Reshaping a minibinder against Hsc66

The target is Hsc66, an Hsp70-family chaperone from Betaproteobacteria. Its site here combines beta strands, neighbouring loops and a helical stretch.

Target sequence: MVAGAARIRVTFQVDADGLLAVTAREQTVGVEASIVVKPSYGLSDDEIAGMLKDSMLHVRDDALRRALKESQTDAQRLIEAVRSAIDTDGELLSVEERSRIEHDVSNLQAALLGDNRRQIMLAMDDLEADTKDFAARRMDKSIRRAFSGRHINELDSEVAAARTGEHA

Starting minibinder, 83 residues: GKVTVTIDIDLKTGDLSVTITNESEISERIKSLIRIIKKIVEKIRFKDGMRLVGVSYDPKTNKLFLAFLDLDDDKIYIFEASN

The predicted pose of the binder on its target:
């Protein structure tokens, strides 16, 4: 599951006379203040739900635009990371893997020309899936390089201590 | 005095984390709010792409409304629950 808007915070202010206010926020990007609604003046639950839905239409457009921008930014960062990885460690790829990854990058770049968030996310998922083994091999190579070129005594000590200073 | 109750909800797992800033003799209302939130969370199909966009509460009926935008279909869904 991709991190993001999976967490919300609801805050209640309560006193001796009852509940004063309810607000809610999305943890990753703060969204939404709310108003205590007093339906005792003849509104049904359906009318309250309708009024709430209508009041959220502008919030909906803003949330959709923000989500699209986030996906576009993530996609650009992913493309840059993959291209950099190929530039430095492309020999770790089979011909077939390289062809799939280049196709996935091309598809993601094409999706970025449009404004369809779902297409961007699906293309990112494909690229991430097809680079998973590549990323694992890059990590293994990086670990091997960290140990090579050291005296044998120093290597034995560091293997026993198990230390990491690098990430892909 | 006022009591602030903060409920953090992980929509991915349905987990709740409750924080209360002051002790209060109105603990039954706080328990009611937690139950209401649990009912709403149980109604939500946990998935990527849900964004909270609104909340409303009716203190007379003790009914809570949460409005979510589903980024997969661009629609607003309203969930409600009460004790």
């Amino acid at each position: 599951m991709v991190a993001g808007a999976a967490r919300i915070r609801v805050t209640f202010q309560v006193d001796a006379d009852g509940l004063l206010a309810v607000t809610a926020r999305e943890q990753t990007v703060g969204v939404e203040a709310s108003i205590v609604v007093k339906p005792s003046y003849g509104l049904s639950d359906d009318e309250i739900a309708g009024m709430l839905k209508d009041s959220m239409l502008h919030v909906r457009d803003d949330a959709l635009r923000r989500a699209l921008k986030e996906s576009q930014t993530d996609a650009q960062r992913l493309i840059e990371a993959v291209r950099s990885a190929i530039d430095t460690d492309g020999e770790l790829l089979s011909v077939e893997e390289r062809s799939r990854i280049e196709h996935d990058v091309s598809n993601l770049q094409a999706a970025l020309l449009g404004d369809n968030r779902r297409q961007i996310m699906l293309a990112m998922d494909d690229l991430e899936a097809d680079t998973k083994d590549f990323a694992a091999r890059r990590m293994d190579k990086s670990i091997r390089r960290a140990f090579s070129g050291r005296h044998i005594n120093e290597l034995d000590s560091e293997v026993a201590a198990a230390r990491t200073g690098e990430h892909a | 005095g006022k009591v602030t109750v903060t409920i953090d909800i992980d929509l991915k797992t349905g987990d709740l984390s409750v924080t209360i800033t002051n002790e209060s003799e109105i603990s039954e209302r706080i328990k009611s709010l937690i139950r209401i939130i649990k009912k709403i969370v149980e109604k939500i199909r946990f998935k990527d792409g849900m964004r909270l966009v609104g909340v409303s509460y009716d203190p007379k009926t003790n009914k809570l409304f949460l409005a979510f935008l589903d980024l997969d279909d661009d629609k607003i869904y309203i969930f409600e629950a009460s004790n």

Nothing here comes from a binding experiment: structures and outcomes alike are computed. Every mutation is in the binder, and each mutant is built from, and compared with, the best design so far.

1. Would T4I, L33Y, V55F and K60S be considered affinity-maturing? No, predicted affinity erodes, and the mutant has no reliable docking position. Binder L33 originally rests against the target's F12, and V55 against its V22 and A24. Aromatic rings may crowd these hydrophobic contacts, though no single mutation can be blamed. The starting design stays.

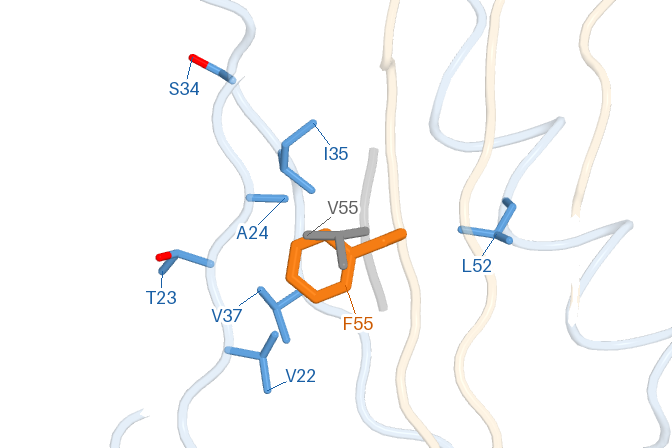
V55F near the target's V22, A24 and I35, with the old side chain gray, the new one orange and target residues blue. These views use one predicted model apiece and draw its polar contacts as dashes; the text follows the consensus of the predictions, so the two can differ.

2. How do V5L and D74E alter the interaction with the target? The modelled interaction is enhanced, and both are carried forward. In the binder's first strand, L5 keeps its backbone pairing with the target's F12 and adds side-chain contact. E74 retains a backbone hydrogen bond with the target's R60 and now reaches its L64. Each side chain gains a carbon, plausibly filling spare room.

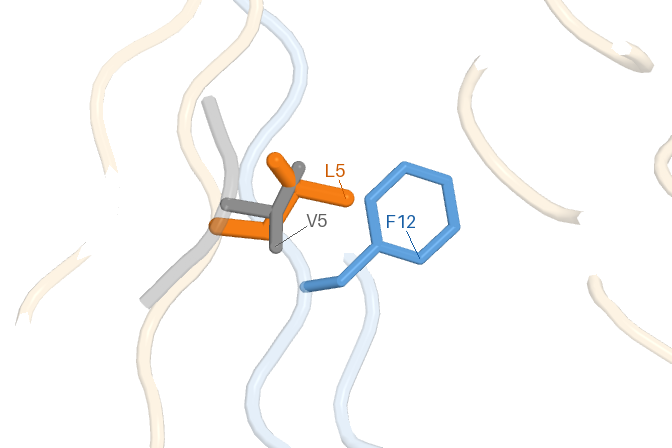
V5L beside the target's F12.

3. Do R51K, V53L and F65W hurt binding? No, they are predicted to help, and all are kept. In the binder's third strand, position 51 trades a salt bridge with the target's E70 for one with E26, while position 53 extends from the target's V59 to M56 and R60 as well. W65 meets the target's D45, I48 and L52, where phenylalanine had no lasting contact. Fuller coverage of the helical stretch may explain the gain.

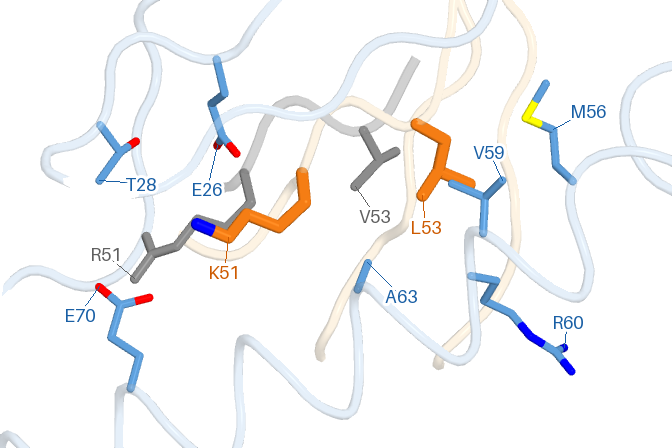
R51K and V53L with the target's E26, M56, V59, R60 and E70.

4. Do L33R, L53V and I78T mature affinity? No, predicted affinity falls sharply, with no dependable complex, and they are dropped. L33R puts a charge where leucine touched the target's F12, and I78T puts a hydroxyl where isoleucine met its A49, L52 and K53. These polar groups are likelier culprits than V53, which earlier designs accommodated.

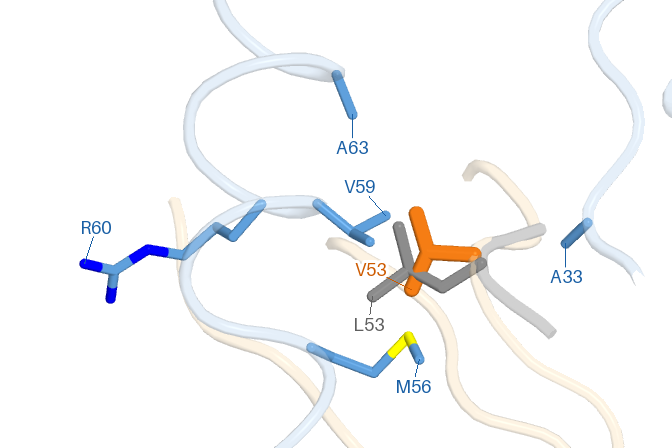
L53V facing the target's M56, V59 and R60.

5. What do V3E, W65R and D72W do to the interaction? They leave it about the same in the prediction and are not adopted. E3 preserves backbone pairing with the target's V14. R65 still lies along the target's I48 and L52 and forms a salt bridge with D45, as suits a long chain with a charged tip. W72 reaches the target's R118, yet the new contacts bring no net gain.

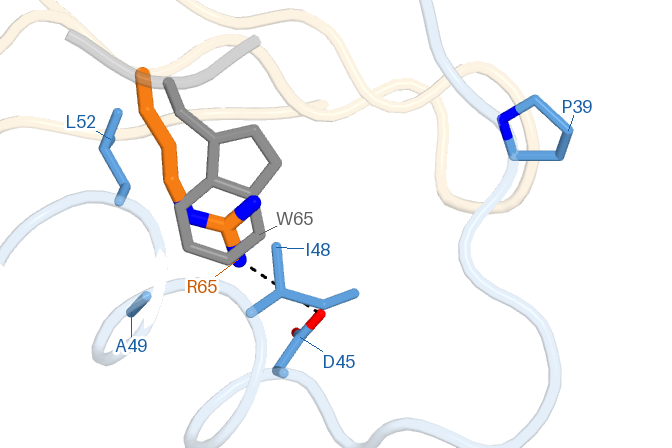
W65R among the target's D45, I48 and L52.

6. Is binding hurt by T6D, L52N and I78V? Yes, predicted binding suffers badly, no convincing arrangement emerges, and the mutant is discarded. Binder L52 had nestled against the target's I8, A24 and R25, a largely nonpolar contact that an amide would probably serve poorly. T6D alters a contact with the target's R9 and I78V trims one with its helical stretch, so the cause remains open.

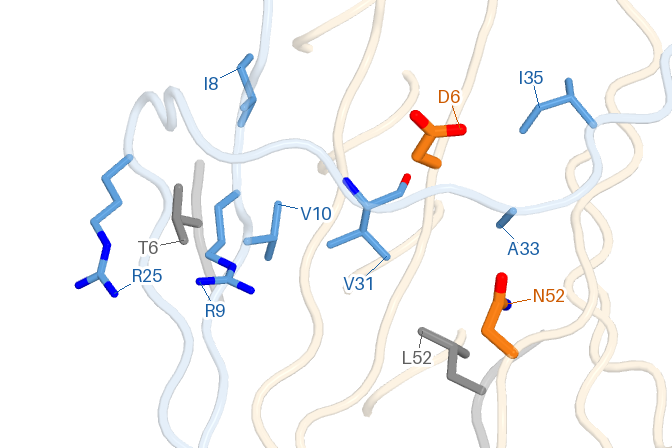
L52N and T6D near the target's I8, R9, V10 and R25.

7. Would K2Y, S56Y and L66Y count as affinity-maturing? No, computed affinity declines, and none is retained. From marginal contacts, Y2 grows to meet the target's D15 and L20, and Y56 its I48 and M51; position 66 stays peripheral. Meanwhile, binder I9 and I37 lose side-chain contact with the target's I8 and V10, respectively. The rings may gain surface at the expense of fit elsewhere.

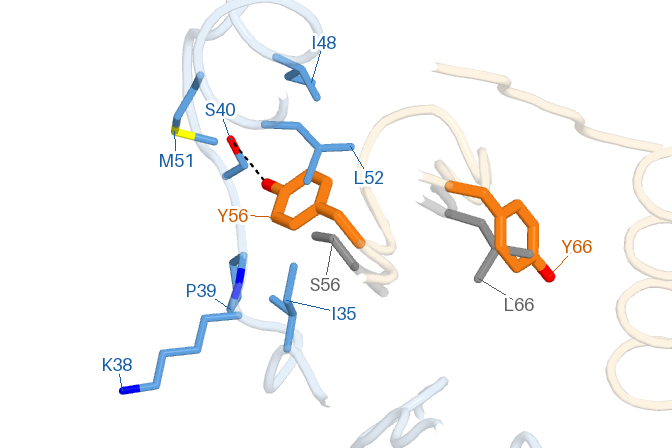
S56Y and L66Y with the target's I48, M51 and L52.

8. How do K2T, S56E and W65F change the interaction? The predicted interaction strengthens, making this the best design so far. T2 and E56 turn glancing contacts into steady ones with the target's Q13 and L52, respectively. The restored F65 covers the target's D45, I48 and A49, and binder V55 gains the target's A33 and I35. Since the tryptophan arrived and leaves in improving mutants, its own worth is unresolved.

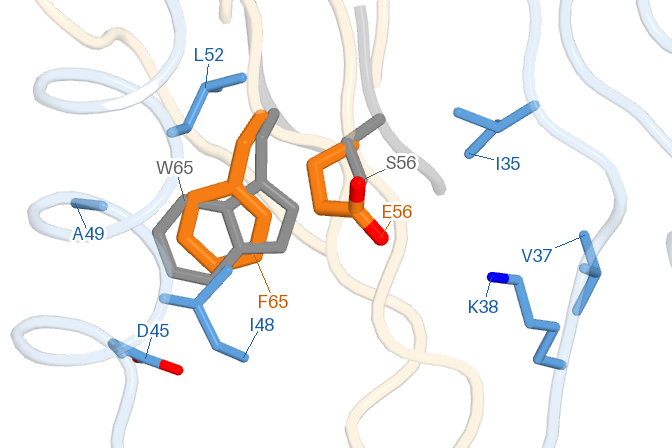
W65F and S56E near the target's D45, I48, A49 and L52.

9. Do I7L, D8S and D58M harm binding? Yes, predicted binding is far poorer, without a trustworthy placement, so they are set aside. Binder I7 had paired with the target's V10 backbone, and leucine favors strands less than isoleucine does. Serine cannot reproduce D8's salt bridge with the target's R9, and methionine is a poor substitute for D58's hydrogen bond to its S40. Any of these could matter.

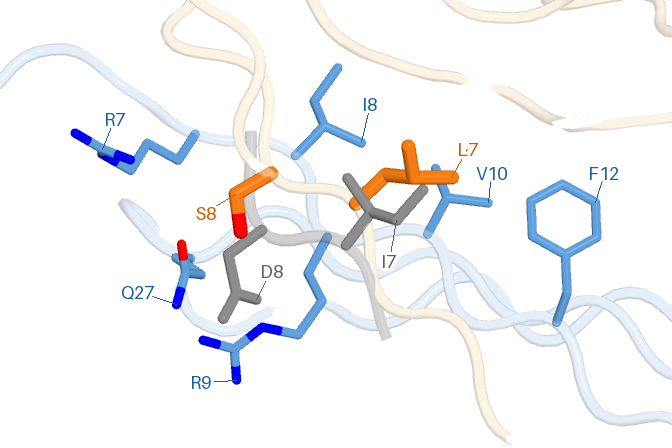
I7L and D8S beside the target's R9, V10 and Q27.

10. Would D8E, R29T, K51N and L52W mature affinity? No, expected affinity erodes severely, the docking becomes uncertain, and none is kept. K51N removes the charge paired with the target's E26, R29T shortens a side chain lying against its V14 and G18, and D8E lengthens the partner of its R9. Tryptophan may be too bulky for leucine's place by the target's I8 and A24.

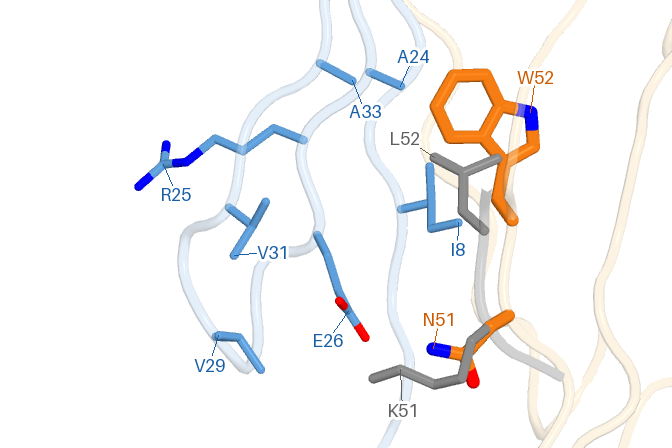
L52W and K51N near the target's I8, A24, R25 and E26.

11. What becomes of the interaction with L5F, L52N and L71F? It is greatly diminished in the prediction, which settles on no clear complex, and the mutant is dropped. Rings replace the leucines touching the target's F12 and its A67 and R117. Every mutant replacing binder L52 has lost its docking, suggesting that leucine's size and nonpolar character both matter, although other mutations always came along.

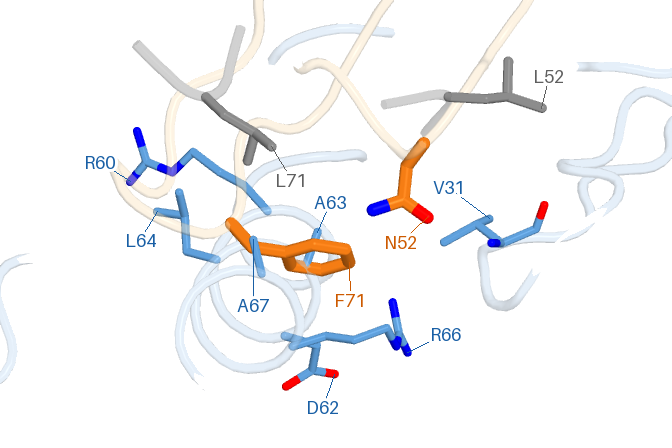
L52N and L71F, laid onto the earlier design's pose, with the target's V31, A63, L64 and A67.

12. Do K12Y and A67V hurt binding? Yes, modelled binding weakens, and neither is adopted. Y12 firms up a faint contact with the target's A6, and V67 touches its L52 as alanine did. However, binder D58 and K60 lose the target's S40, and V55 loses its I35. The larger valine may nudge the binder's sheet out of position.

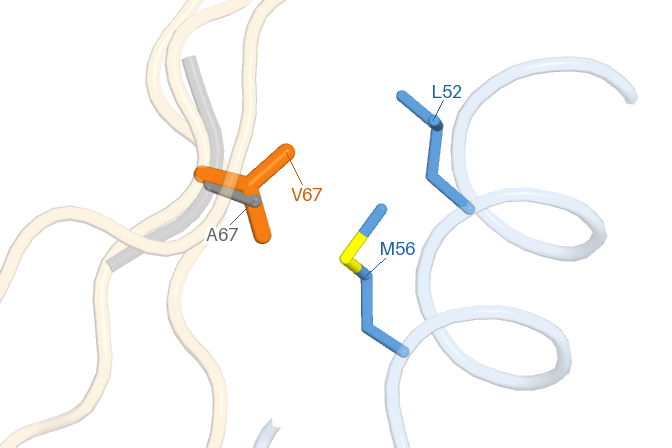
A67V beside the target's L52 and M56.

13. Are N22D, F46G, L69V and I78V affinity-maturing? Yes, predicted affinity improves, and all are carried forward. Positions 22 and 46 have no steady hold on the target before or after. V69 keeps the target's R60 and L64 but gives up A63, V78 keeps isoleucine's partners, and binder E74 regains its backbone hydrogen bond with the target's R60. The contacts do not clearly explain the gain, but I78V alone seems unlikely to have caused the sixth mutant's decline.

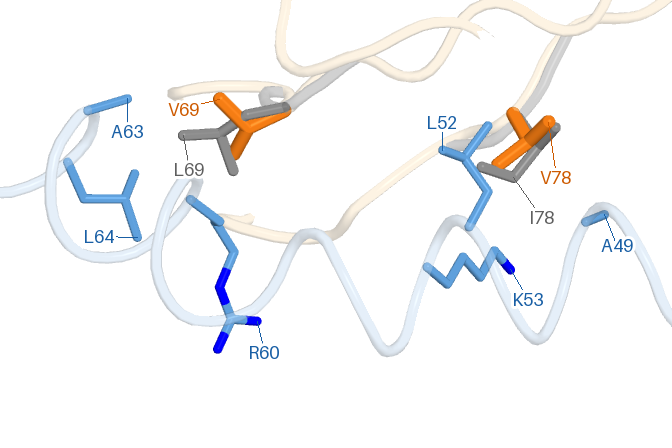
I78V and L69V against the target's A49, L52, K53, R60 and L64.

14. How do I7L, M50E and A67L affect the interaction? The computed interaction is much weaker, with no secure docking, and they are discarded. M50E adds a negative charge near the target's E26, and A67L adds bulk against its L52. Both mutants carrying I7L, and both enlarging binder A67, have fared worse, hinting at tight shape requirements without isolating either position.

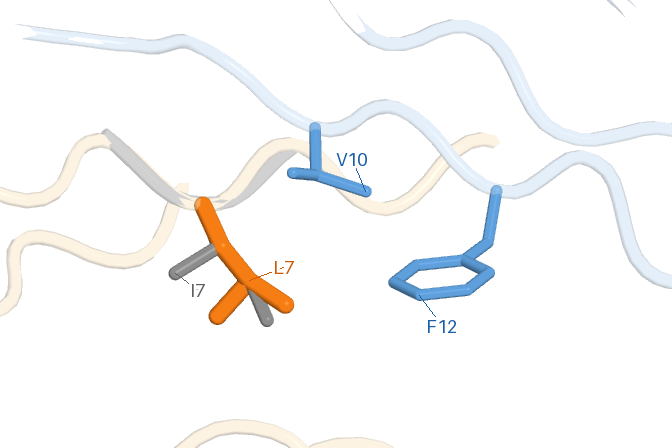
I7L, laid onto the earlier design's pose, beside the target's V10 and F12.

15. Do K51R, E56L and T61K hurt binding? No, predicted binding is essentially unchanged, and the best design so far stands. R51 bridges to the target's E70 as well as E26, L56 adds the target's V37, P39 and I48, and K61 forms a salt bridge with its D45. Binder L33 loses the target's L19, and V55 its A33 and I35, perhaps cancelling those gains.

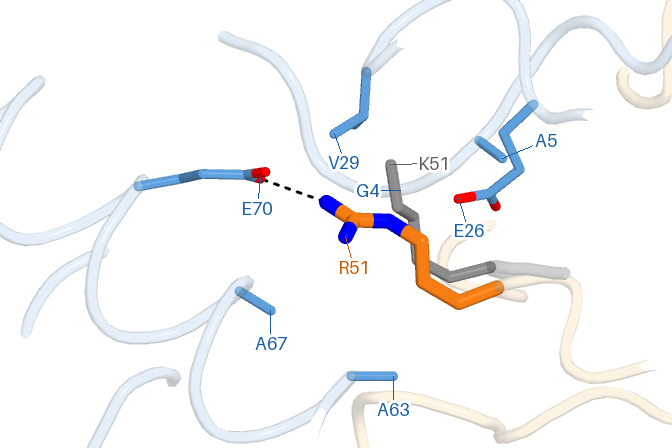
K51R with the target's E26 and E70.

The best design overall is the thirteenth mutant, predicted to bind far better than the start and with a confidently modelled interface. It carries K2T, V5L, N22D, F46G, R51K, V53L, S56E, L69V, D74E and I78V.

Final sequence: GTVTLTIDIDLKTGDLSVTITDESEISERIKSLIRIIKKIVEKIRGKDGMKLLGVEYDPKTNKLFLAFVDLDDEKIYVFEASN

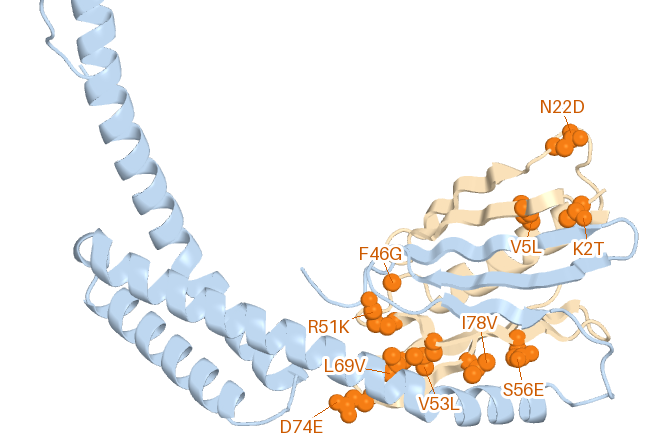
The final complex, with the target pale blue, the binder pale orange and side chains that differ from the start as orange spheres.

What, then, does this target want? The predictions favor a binder strand whose positions 3, 5, 7, 9 and 11 pair backbone to backbone with the target's V14, F12, V10, I8 and A6, with isoleucine retained at 7. They favor aliphatic side chains at 5, 33 and 37 around the target's F12, leucine at 52 against its I8 and A24, and valine at 55. Facing the target's helical stretch, they favor leucine at 53, phenylalanine at 65, a small alanine at 67, and branched hydrophobic residues at 69, 76 and 78.

Around that core, the favored polar partners are an aspartate at 8 for the target's R9, a positive charge at 51 for its E26, and D58 for its S40. The predictions argue against polar groups or extra bulk at close hydrophobic contacts, and against adding outlying contacts at the core's expense. Because mutations always came in groups, each single-position preference remains an inference.